Biochemist: The site on this bacterial (S)-ureidoglycine aminohydrolase cupin domain-containing protein puts a greasy, proline-rich loop near acidic and basic side chains. How does a nanobody cover the nonpolar surface without stranding the charges?

The target sequence: MNISSIIPIGREGRTAFVPPLDSYQILSDSWIEQEFHSLRTRSSQVTVGYWTGEPGRVRIEPWPYTEVCVIKAGRVAVVDSDGRQREFGPGDSFIVPKGFVGEWVTLEPAAKVFIAVE

The starting nanobody, numbered sequentially rather than by an antibody scheme: QVQLVESGGGLVQAGGSLRLSCAASGSVSSKDVMGWYRQAPGKQRELVAAINGVGIAYYADSVKGRFTISRDNAKNTVYLQMNSLKPGDTAVYYCNLQQRVRAGFEAYWGQGTQVTVSS

Backbone model:
Amino acid sequence: MNISSIIPIGREGRTAFVPPLDSYQILSDSWIEQEFHSLRTRSSQVTVGYWTGEPGRVRIEPWPYTEVCVIKAGRVAVVDSDGRQREFGPGDSFIVPKGFVGEWVTLEPAAKVFIAVE
Amino acid sequence: QVQLVESGGGLVQAGGSLRLSCAASGSVSSKDVMGWYRQAPGKQRELVAAINGVGIAYYADSVKGRFTISRDNAKNTVYLQMNSLKPGDTAVYYCNLQQRVRAGFEAYWGQGTQVTVSS
């Protein structure tokens, strides 16, 4: 295995996909997001990619997989069912565990690296 | 197991209009995302428009205000109304359907339909 096996994570050279809204309840006037996939395991147990989103708010009940997020640009917030929230900006990393019930808020145009693990 | 069949492509003069249709069959769901991509010679395939299961649409900046995506869930069909066409819109247009699978999704593609806009 050599250097050609190294896969950059990002949007360059990759097809943009709009992800399906399985458990989403859209709370804002609009919800706009795209994904760019760097790795998807054969059984789809793991997806690694890059995400972009416009300001908006969704409720997810529940998160269908554990998601590692590394914020690259903009600001986002995660809100739990009690209304408590945490805000994240560029350089911040966090994990939303599978089964979490709450909201994702894109506070301004944002981007992240993500790893979705089932 | 999803099959997508596009129609409606053709040759049109700049400023003209075309309407693309794409019928999905097989194991499709109203929750699936349907959309249109295009690929011009020597370029990457790019997302043109997509519409989710609740009717919220995305448009590439280059087509905003000129193209409209819509879907008929009863027929599992997505449409792209293309107005004010420009020579730069010349490409093969591909229908796409995406379904959630575990921590990812599966993407299905049509065979493509040629759109040629003459100046």
């Amino acid at each position: 295995m050599n250097i050609s096996s190294i896969i950059p994570i990002g949007r360059e050279g990759r097809t943009a996909f709009v992800p399906p809204l399985d458990s989403y309840q859209i709370l804002s006037d609009s919800w706009i997001e795209q994904e760019f996939h760097s790795l998807r395991t054969r059984s789809s147990q793991v997806t690694v990619g890059y995400w972009t989103g416009e300001p908006g708010r969704v409720r997810i009940e529940p998160w269908p997989y554990t998601e590692v997020c590394v914020i690259k640009a903009g600001r986002v917030a995660v809100v739990d069912s009690d209304g408590r929230q945490r805000e994240f900006g560029p350089g911040d990393s966090f994990i939303v565990p599978k089964g979490f019930v709450g909201e994702w808020v894109t506070l301004e145009p944002a981007a992240k690296v993500f790893i979705a693990v089932e | 197991q999803v099959q997508l069949v596009e129609s409606g492509g053709g040759l049109v003069q700049a400023g003209g209009s075309l309407r693309l249709s794409c019928a999905a069959s097989g194991s499709v769901s109203s929750k699936d995302v349907m959309g249109w991509y295009r690929q011009a010679p020597g370029k990457q395939r790019e997302l043109v428009a997509a519409i989710n299961g609740v009717g919220i649409a995305y448009y590439a900046d280059s087509v905003k205000g000129r193209f409209t995506i819509s879907r008929d869930n009863a027929k599992n069909t997505v449409y792209l109304q293309m107005n004010s066409l420009k020579p730069g819109d010349t490409a093969v247009y591909y229908c796409n359907l995406q379904q959630r699978v575990r921590a990812g999704f599966e993407a299905y593609w049509g065979q493509g339909t040629q759109v040629t806009v003459s100046s």

Structural biologist: At the outset, its framework and CDR2 lie along the target's loop around Val18 and neighboring strands, while CDR3 reaches the target's Asp22, Arg40 and Glu118. All structures and outcomes here are computed, and none is confirmed by experiment. Each mutant is compared with its parent, the best design so far.

Biochemist: What does I56L do in CDR2?

Structural biologist: It ranks about level with the parent, which stays. Leucine rests against the target's Ile26 just as isoleucine does, so this contact seems indifferent to where the side chain branches.

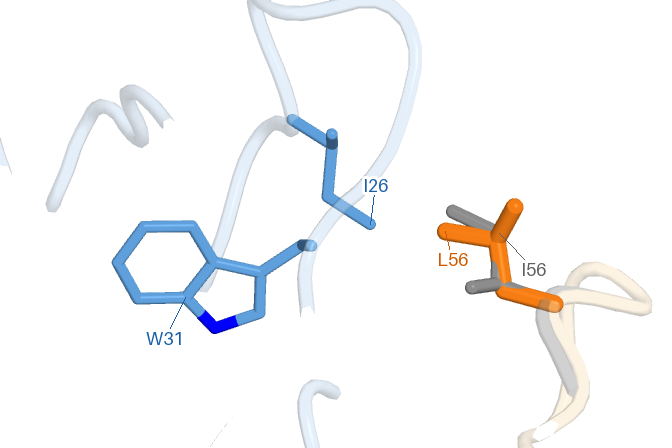
I56L near Ile26 and Trp31, with the old side chain gray, the new one orange and target residues blue. These views use one predicted model apiece and draw its polar contacts as dashes; the text goes by what most predictions agree on, which may be fewer bonds.

Biochemist: And R102Y, in CDR3?

Structural biologist: That is predicted to destabilize the complex greatly. The parent's Arg102 lies along the target's Ser44 and Gln45 and forms a salt bridge with Glu118. The mutant cannot be placed reliably, plausibly because a neutral ring replaces neither the charge nor the flexible reach.

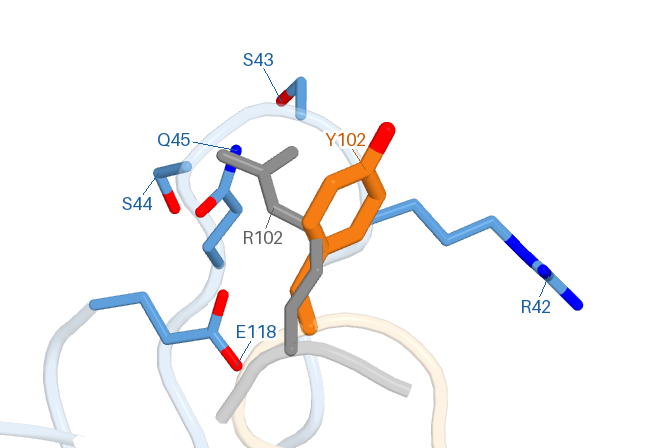
R102Y with the target's Ser44, Gln45 and Glu118.

Biochemist: How about F105I, further along that loop?

Structural biologist: It ranks better and becomes the parent. Isoleucine keeps the contacts with the target's Pro20 and His37 and the backbone hydrogen bond to Arg40, but trades Phe17 for Pro19. The binder's Glu106 gains a salt bridge with Arg40, although its Arg100 loses a hydrogen bond to the Pro20 backbone. A compact aliphatic group may sit more comfortably against the prolines.

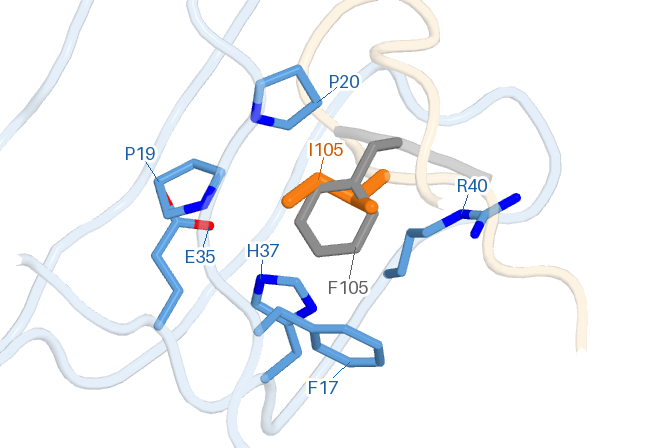
F105I among the target's Phe17, Pro19, Pro20, His37 and Arg40.

Biochemist: What happens with I56V/R100S?

Structural biologist: The pair ranks far worse, with no dependable binding mode. In the parent, Ile56 meets the target's Ile26, and Arg100 in CDR3 lies against its Asp22 and Tyr65. I suspect the loss of a long cation beside an aspartate, but neither substitution appears alone.

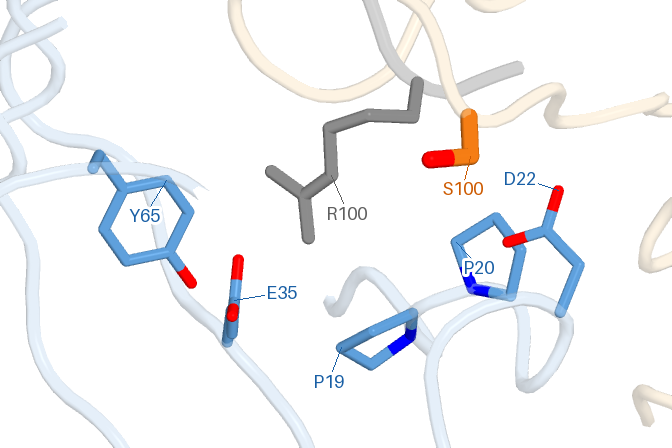
R100S near the target's Asp22 and Tyr65.

Biochemist: And N52D/I105P?

Structural biologist: A large destabilization is predicted, and the pose is uncertain. Asn52 in CDR2 normally contacts the target's Leu21, an unwelcoming neighbor for a carboxylate. Proline at 105 restricts the backbone and removes its amide hydrogen, where the parent's main chain bonds to Arg40. Either could be responsible.

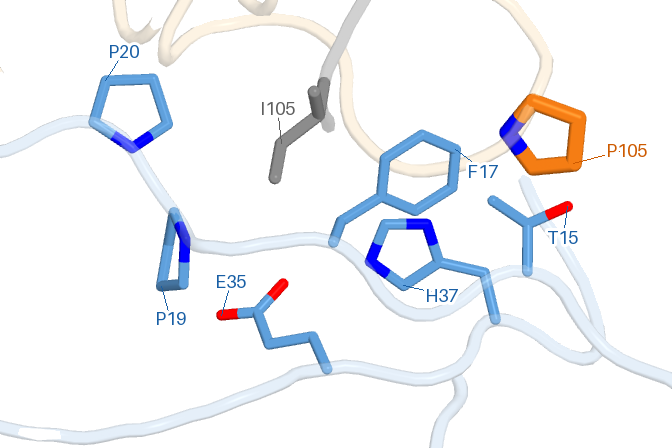
I105P laid onto the parent's pose, near the target's Pro19, Pro20 and His37.

Biochemist: Where does R102G/I105Y land?

Structural biologist: It ranks far worse. Tyr105 keeps the isoleucine's contacts and adds a hydrogen bond to the target's Glu35. But Gly102 only grazes the target, and the salt bridges to both Glu118 and Arg40 disappear. The new hydrogen bond apparently cannot cover those losses.

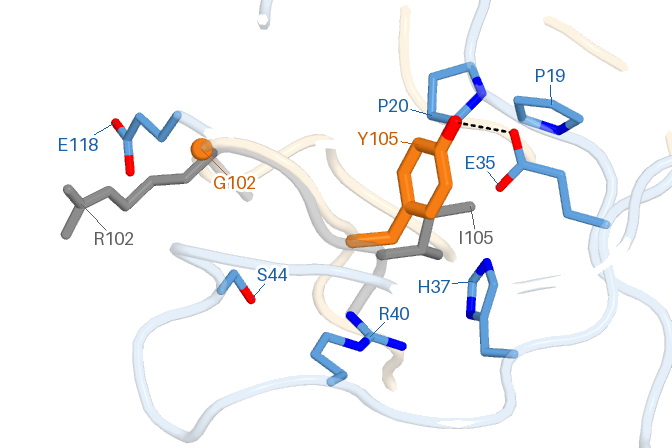
R102G/I105Y with the target's Glu35, His37, Arg40 and Glu118.

Biochemist: What about A103L, in CDR3?

Structural biologist: It is predicted to destabilize the complex severely. Ala103 tucks against the target's Tyr65 and Ala116, while its backbone hydrogen-bonds to the Ser44 backbone and to Thr47. Leucine touches more residues, including Val117 and Glu118, yet loses both bonds. Its bulk probably pushes the main chain out of position.

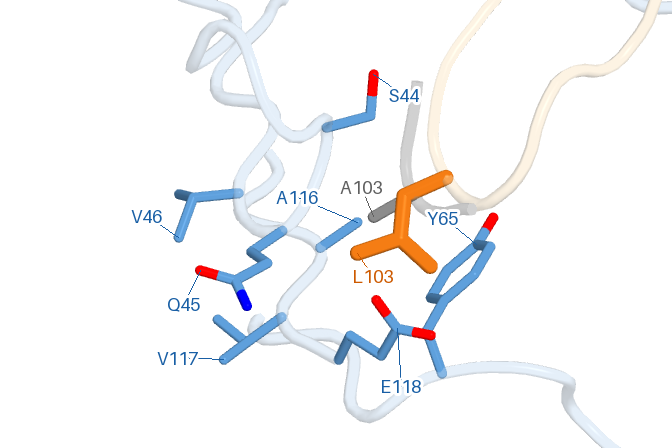
A103L beside the target's Ser44, Tyr65, Ala116 and Glu118.

Biochemist: And R102G/I105F?

Structural biologist: This mutant ranks much worse. Phe105 returns to the target's Phe17, while Gly102 again gives up the salt bridge with Glu118. Phenylalanine supports a pose in the starting design, so the missing arginine is the likelier cause of so large a drop, though the reversion may contribute.

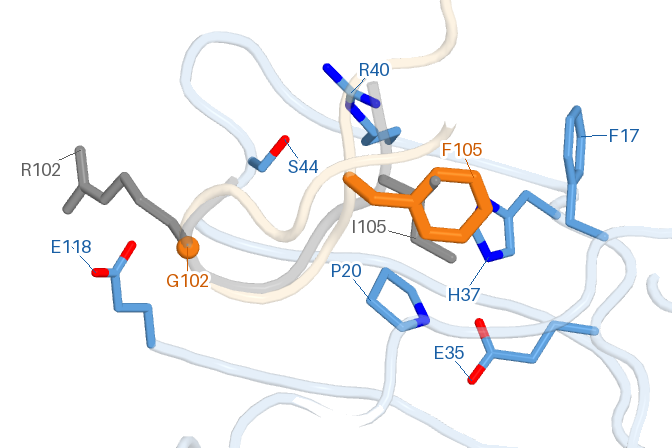
R102G/I105F with the target's Phe17, Pro20, His37 and Glu118.

Biochemist: How does A103N fare?

Structural biologist: It ranks far worse, and no convincing pose emerges. Asparagine offers hydrogen bonds, but the parent already makes those to the target's Ser44 and Thr47 through its backbone. With polar and nonpolar replacements both faring badly, size looks like the constraint.

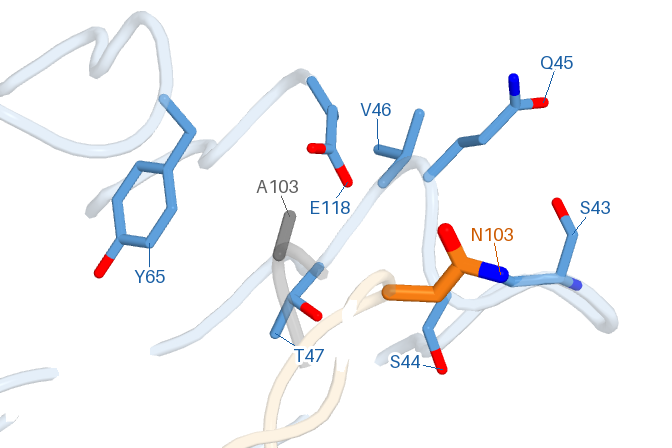
A103N laid onto the parent's pose, near the target's Ser44, Thr47 and Tyr65.

Biochemist: What of A50G/A103L?

Structural biologist: Together they are predicted to destabilize the complex markedly, leaving its geometry in doubt. Glycine removes the CDR2 methyl group that touches the target's Val18. Since A103L is very costly by itself, we cannot judge A50G from this.

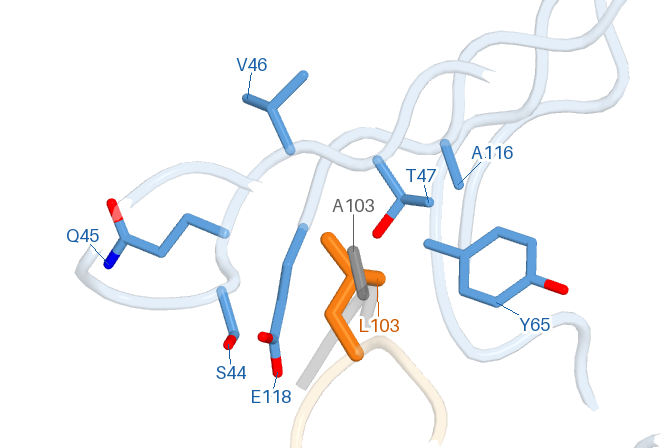
A103L near the target's Ser44, Thr47, Tyr65 and Ala116.

Biochemist: And G53N/Y58V, both in CDR2?

Structural biologist: That ranks better, and both carry forward. Val58 keeps the tyrosine's contact with the target's Ile32 but drops its hydrogen bond to Gln34. Asn53 brushes the target's Leu21, where glycine makes no lasting contact. The binder's Gln98 also gains a hydrogen bond to the Val18 backbone, perhaps through a small shift in seating. Neither substitution can be credited separately.

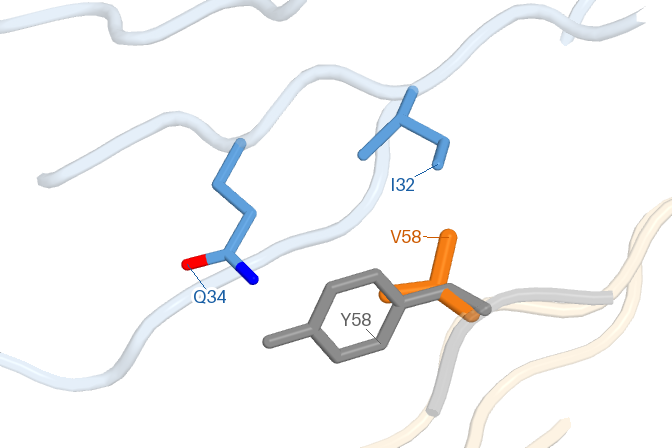
Y58V beside the target's Ile32 and Gln34.

Biochemist: What does V54F/I105F give?

Structural biologist: It ranks far worse than the new parent. In CDR2, Val54 only skims the target's Ile26, whereas Phe54 presses on both Ile26 and Leu21. Phe105 adds contact with Glu35 and a backbone hydrogen bond to Arg40, which this parent lacks. However, the binder's Gln98 loses its bond to Val18, and its Ala107 leaves Phe17. The contacts don't readily explain a drop this large.

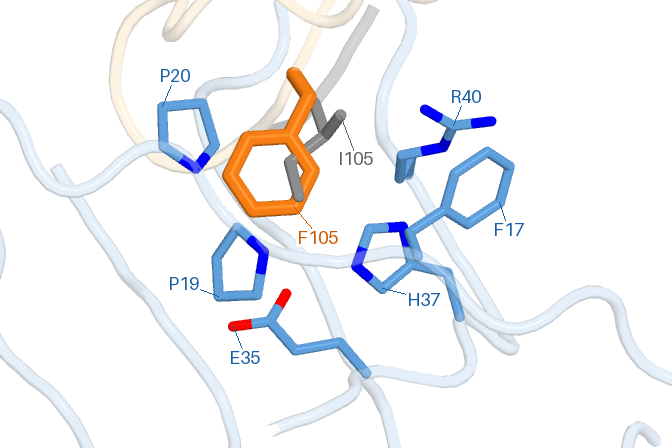
I105F among the target's Pro19, Pro20, Glu35, His37 and Arg40.

Biochemist: And N52Y/I56T?

Structural biologist: The pair is predicted to stabilize the complex and gives us a new parent. Tyr52 spans the target's Val18 and Leu21, where asparagine reaches only Leu21, and Thr56 retains the contact with Ile26. The backbone of the binder's Ile105 regains its bond to Arg40. Covering a nonpolar patch with a ring is an attractive explanation, but the threonine may matter too.

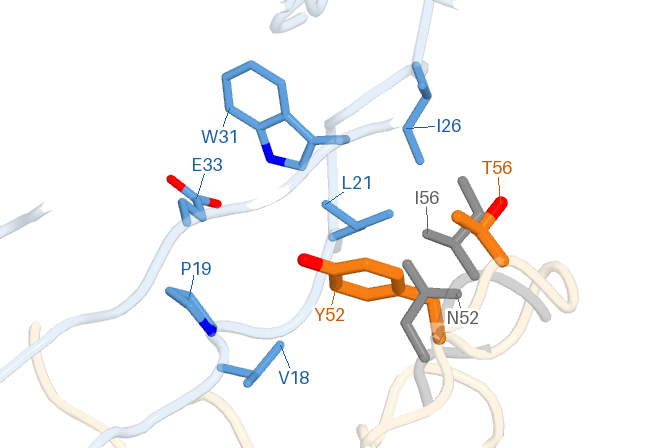
N52Y/I56T with the target's Val18, Leu21 and Ile26.

Biochemist: How about G104R, in CDR3?

Structural biologist: That ranks much worse. Gly104 makes only glancing contact with the target's Arg40, Ser44 and Thr47. Arginine leans on Ser44 and brings a positive charge close to Arg40, while the binder's Arg102 loses its packing against Ser44 and Gln45 and a hydrogen bond to the Ser43 backbone. Repulsion and crowding probably both contribute.

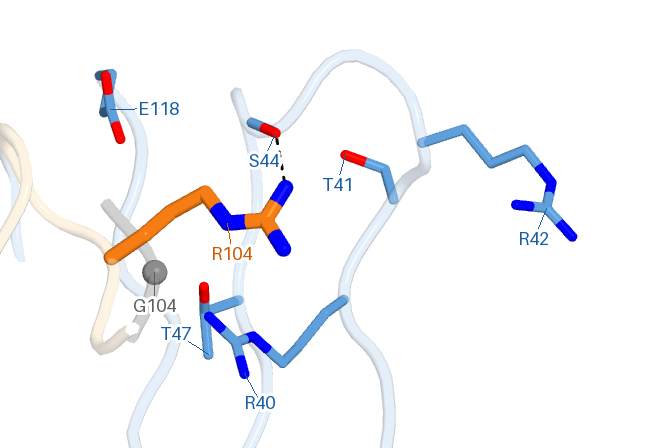
G104R near the target's Arg40, Ser44 and Thr47.

Biochemist: And R102M/G104D?

Structural biologist: The prediction is strong destabilization, with no trustworthy pose. Aspartate might complement the target's Arg40, but it replaces a glycine whose flexibility the loop may need. Methionine has length but cannot form the salt bridge with Glu118. Their effects cannot be separated.

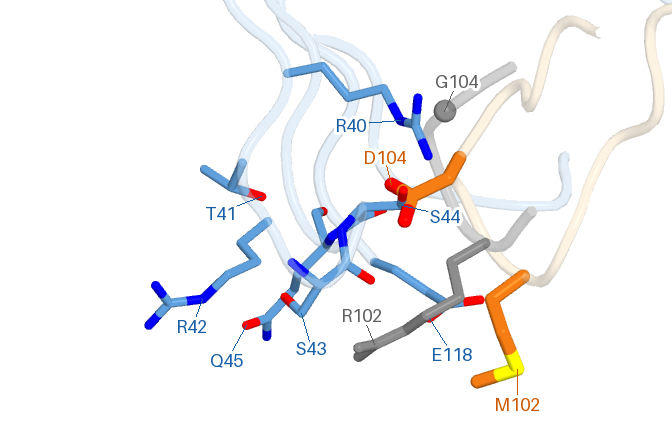
R102M/G104D laid onto the parent's pose, near the target's Arg40, Ser44 and Glu118.

Biochemist: What does K31A do in CDR1?

Structural biologist: It ranks far worse, and the nanobody finds no well-defined placement. Lys31 has only fleeting contact with the target's Pro20 and Asp22, so packing hardly explains this. Longer-range attraction to Asp22 or an effect on loop shape is possible.

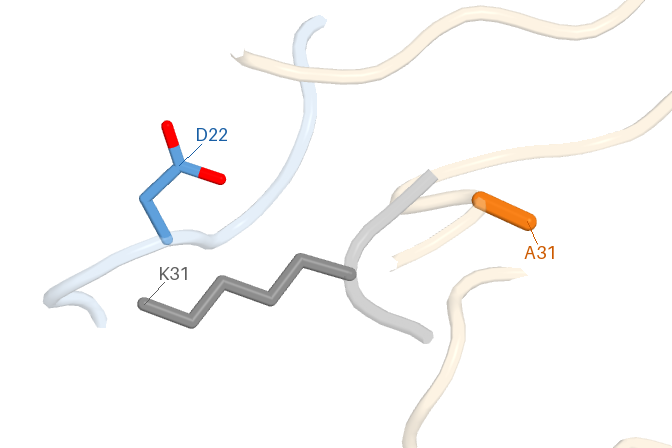
K31A laid onto the parent's pose, near the target's Asp22.

Biochemist: Which design comes out on top?

Structural biologist: The one carrying N52Y/G53N/I56T/Y58V/F105I. It ranks far better than the start, with a confidently predicted interface.

Its sequence: QVQLVESGGGLVQAGGSLRLSCAASGSVSSKDVMGWYRQAPGKQRELVAAIYNVGTAVYADSVKGRFTISRDNAKNTVYLQMNSLKPGDTAVYYCNLQQRVRAGIEAYWGQGTQVTVSS

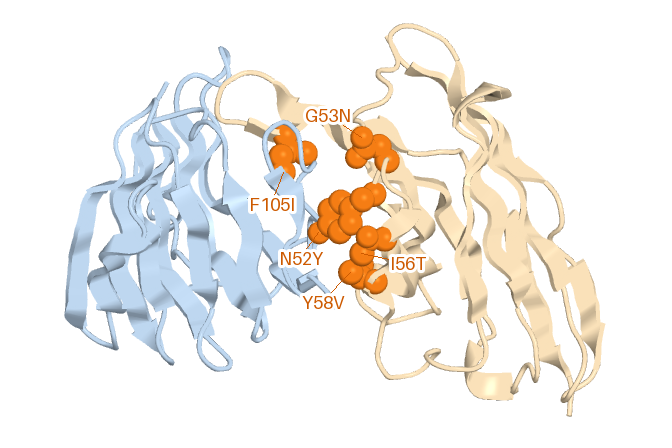
The final complex, target pale blue and binder pale orange, with side chains that differ from the start as orange spheres.

Biochemist: So what does this target want from a binder?

Structural biologist: The predictions favor a closely fitted CDR3. That means arginine at 102 for the target's Glu118, a small alanine at 103 so the backbone can bond to Ser44 and Thr47, and glycine at 104. Isoleucine at 105 is preferred to phenylalanine against the target's prolines and His37, with the binder's Glu106 pairing with Arg40. Lys31 is worth keeping near the target's Asp22, as is Arg100, on weaker evidence.

In CDR2, they favor covering the target's Val18, Leu21, Ile26 and Ile32 with a tyrosine at 52 and modest side chains at 56 and 58, though those gains come from paired substitutions. The binder's Val33, Tyr37, Gln98 and Trp109 complete the contact with the target's loop from Thr15 to Pro20, but are never varied. The predictions argue against losing the cation at 102, adding bulk at 103, or placing a positive charge beside Arg40, and against accepting extra contacts at the price of backbone hydrogen bonds.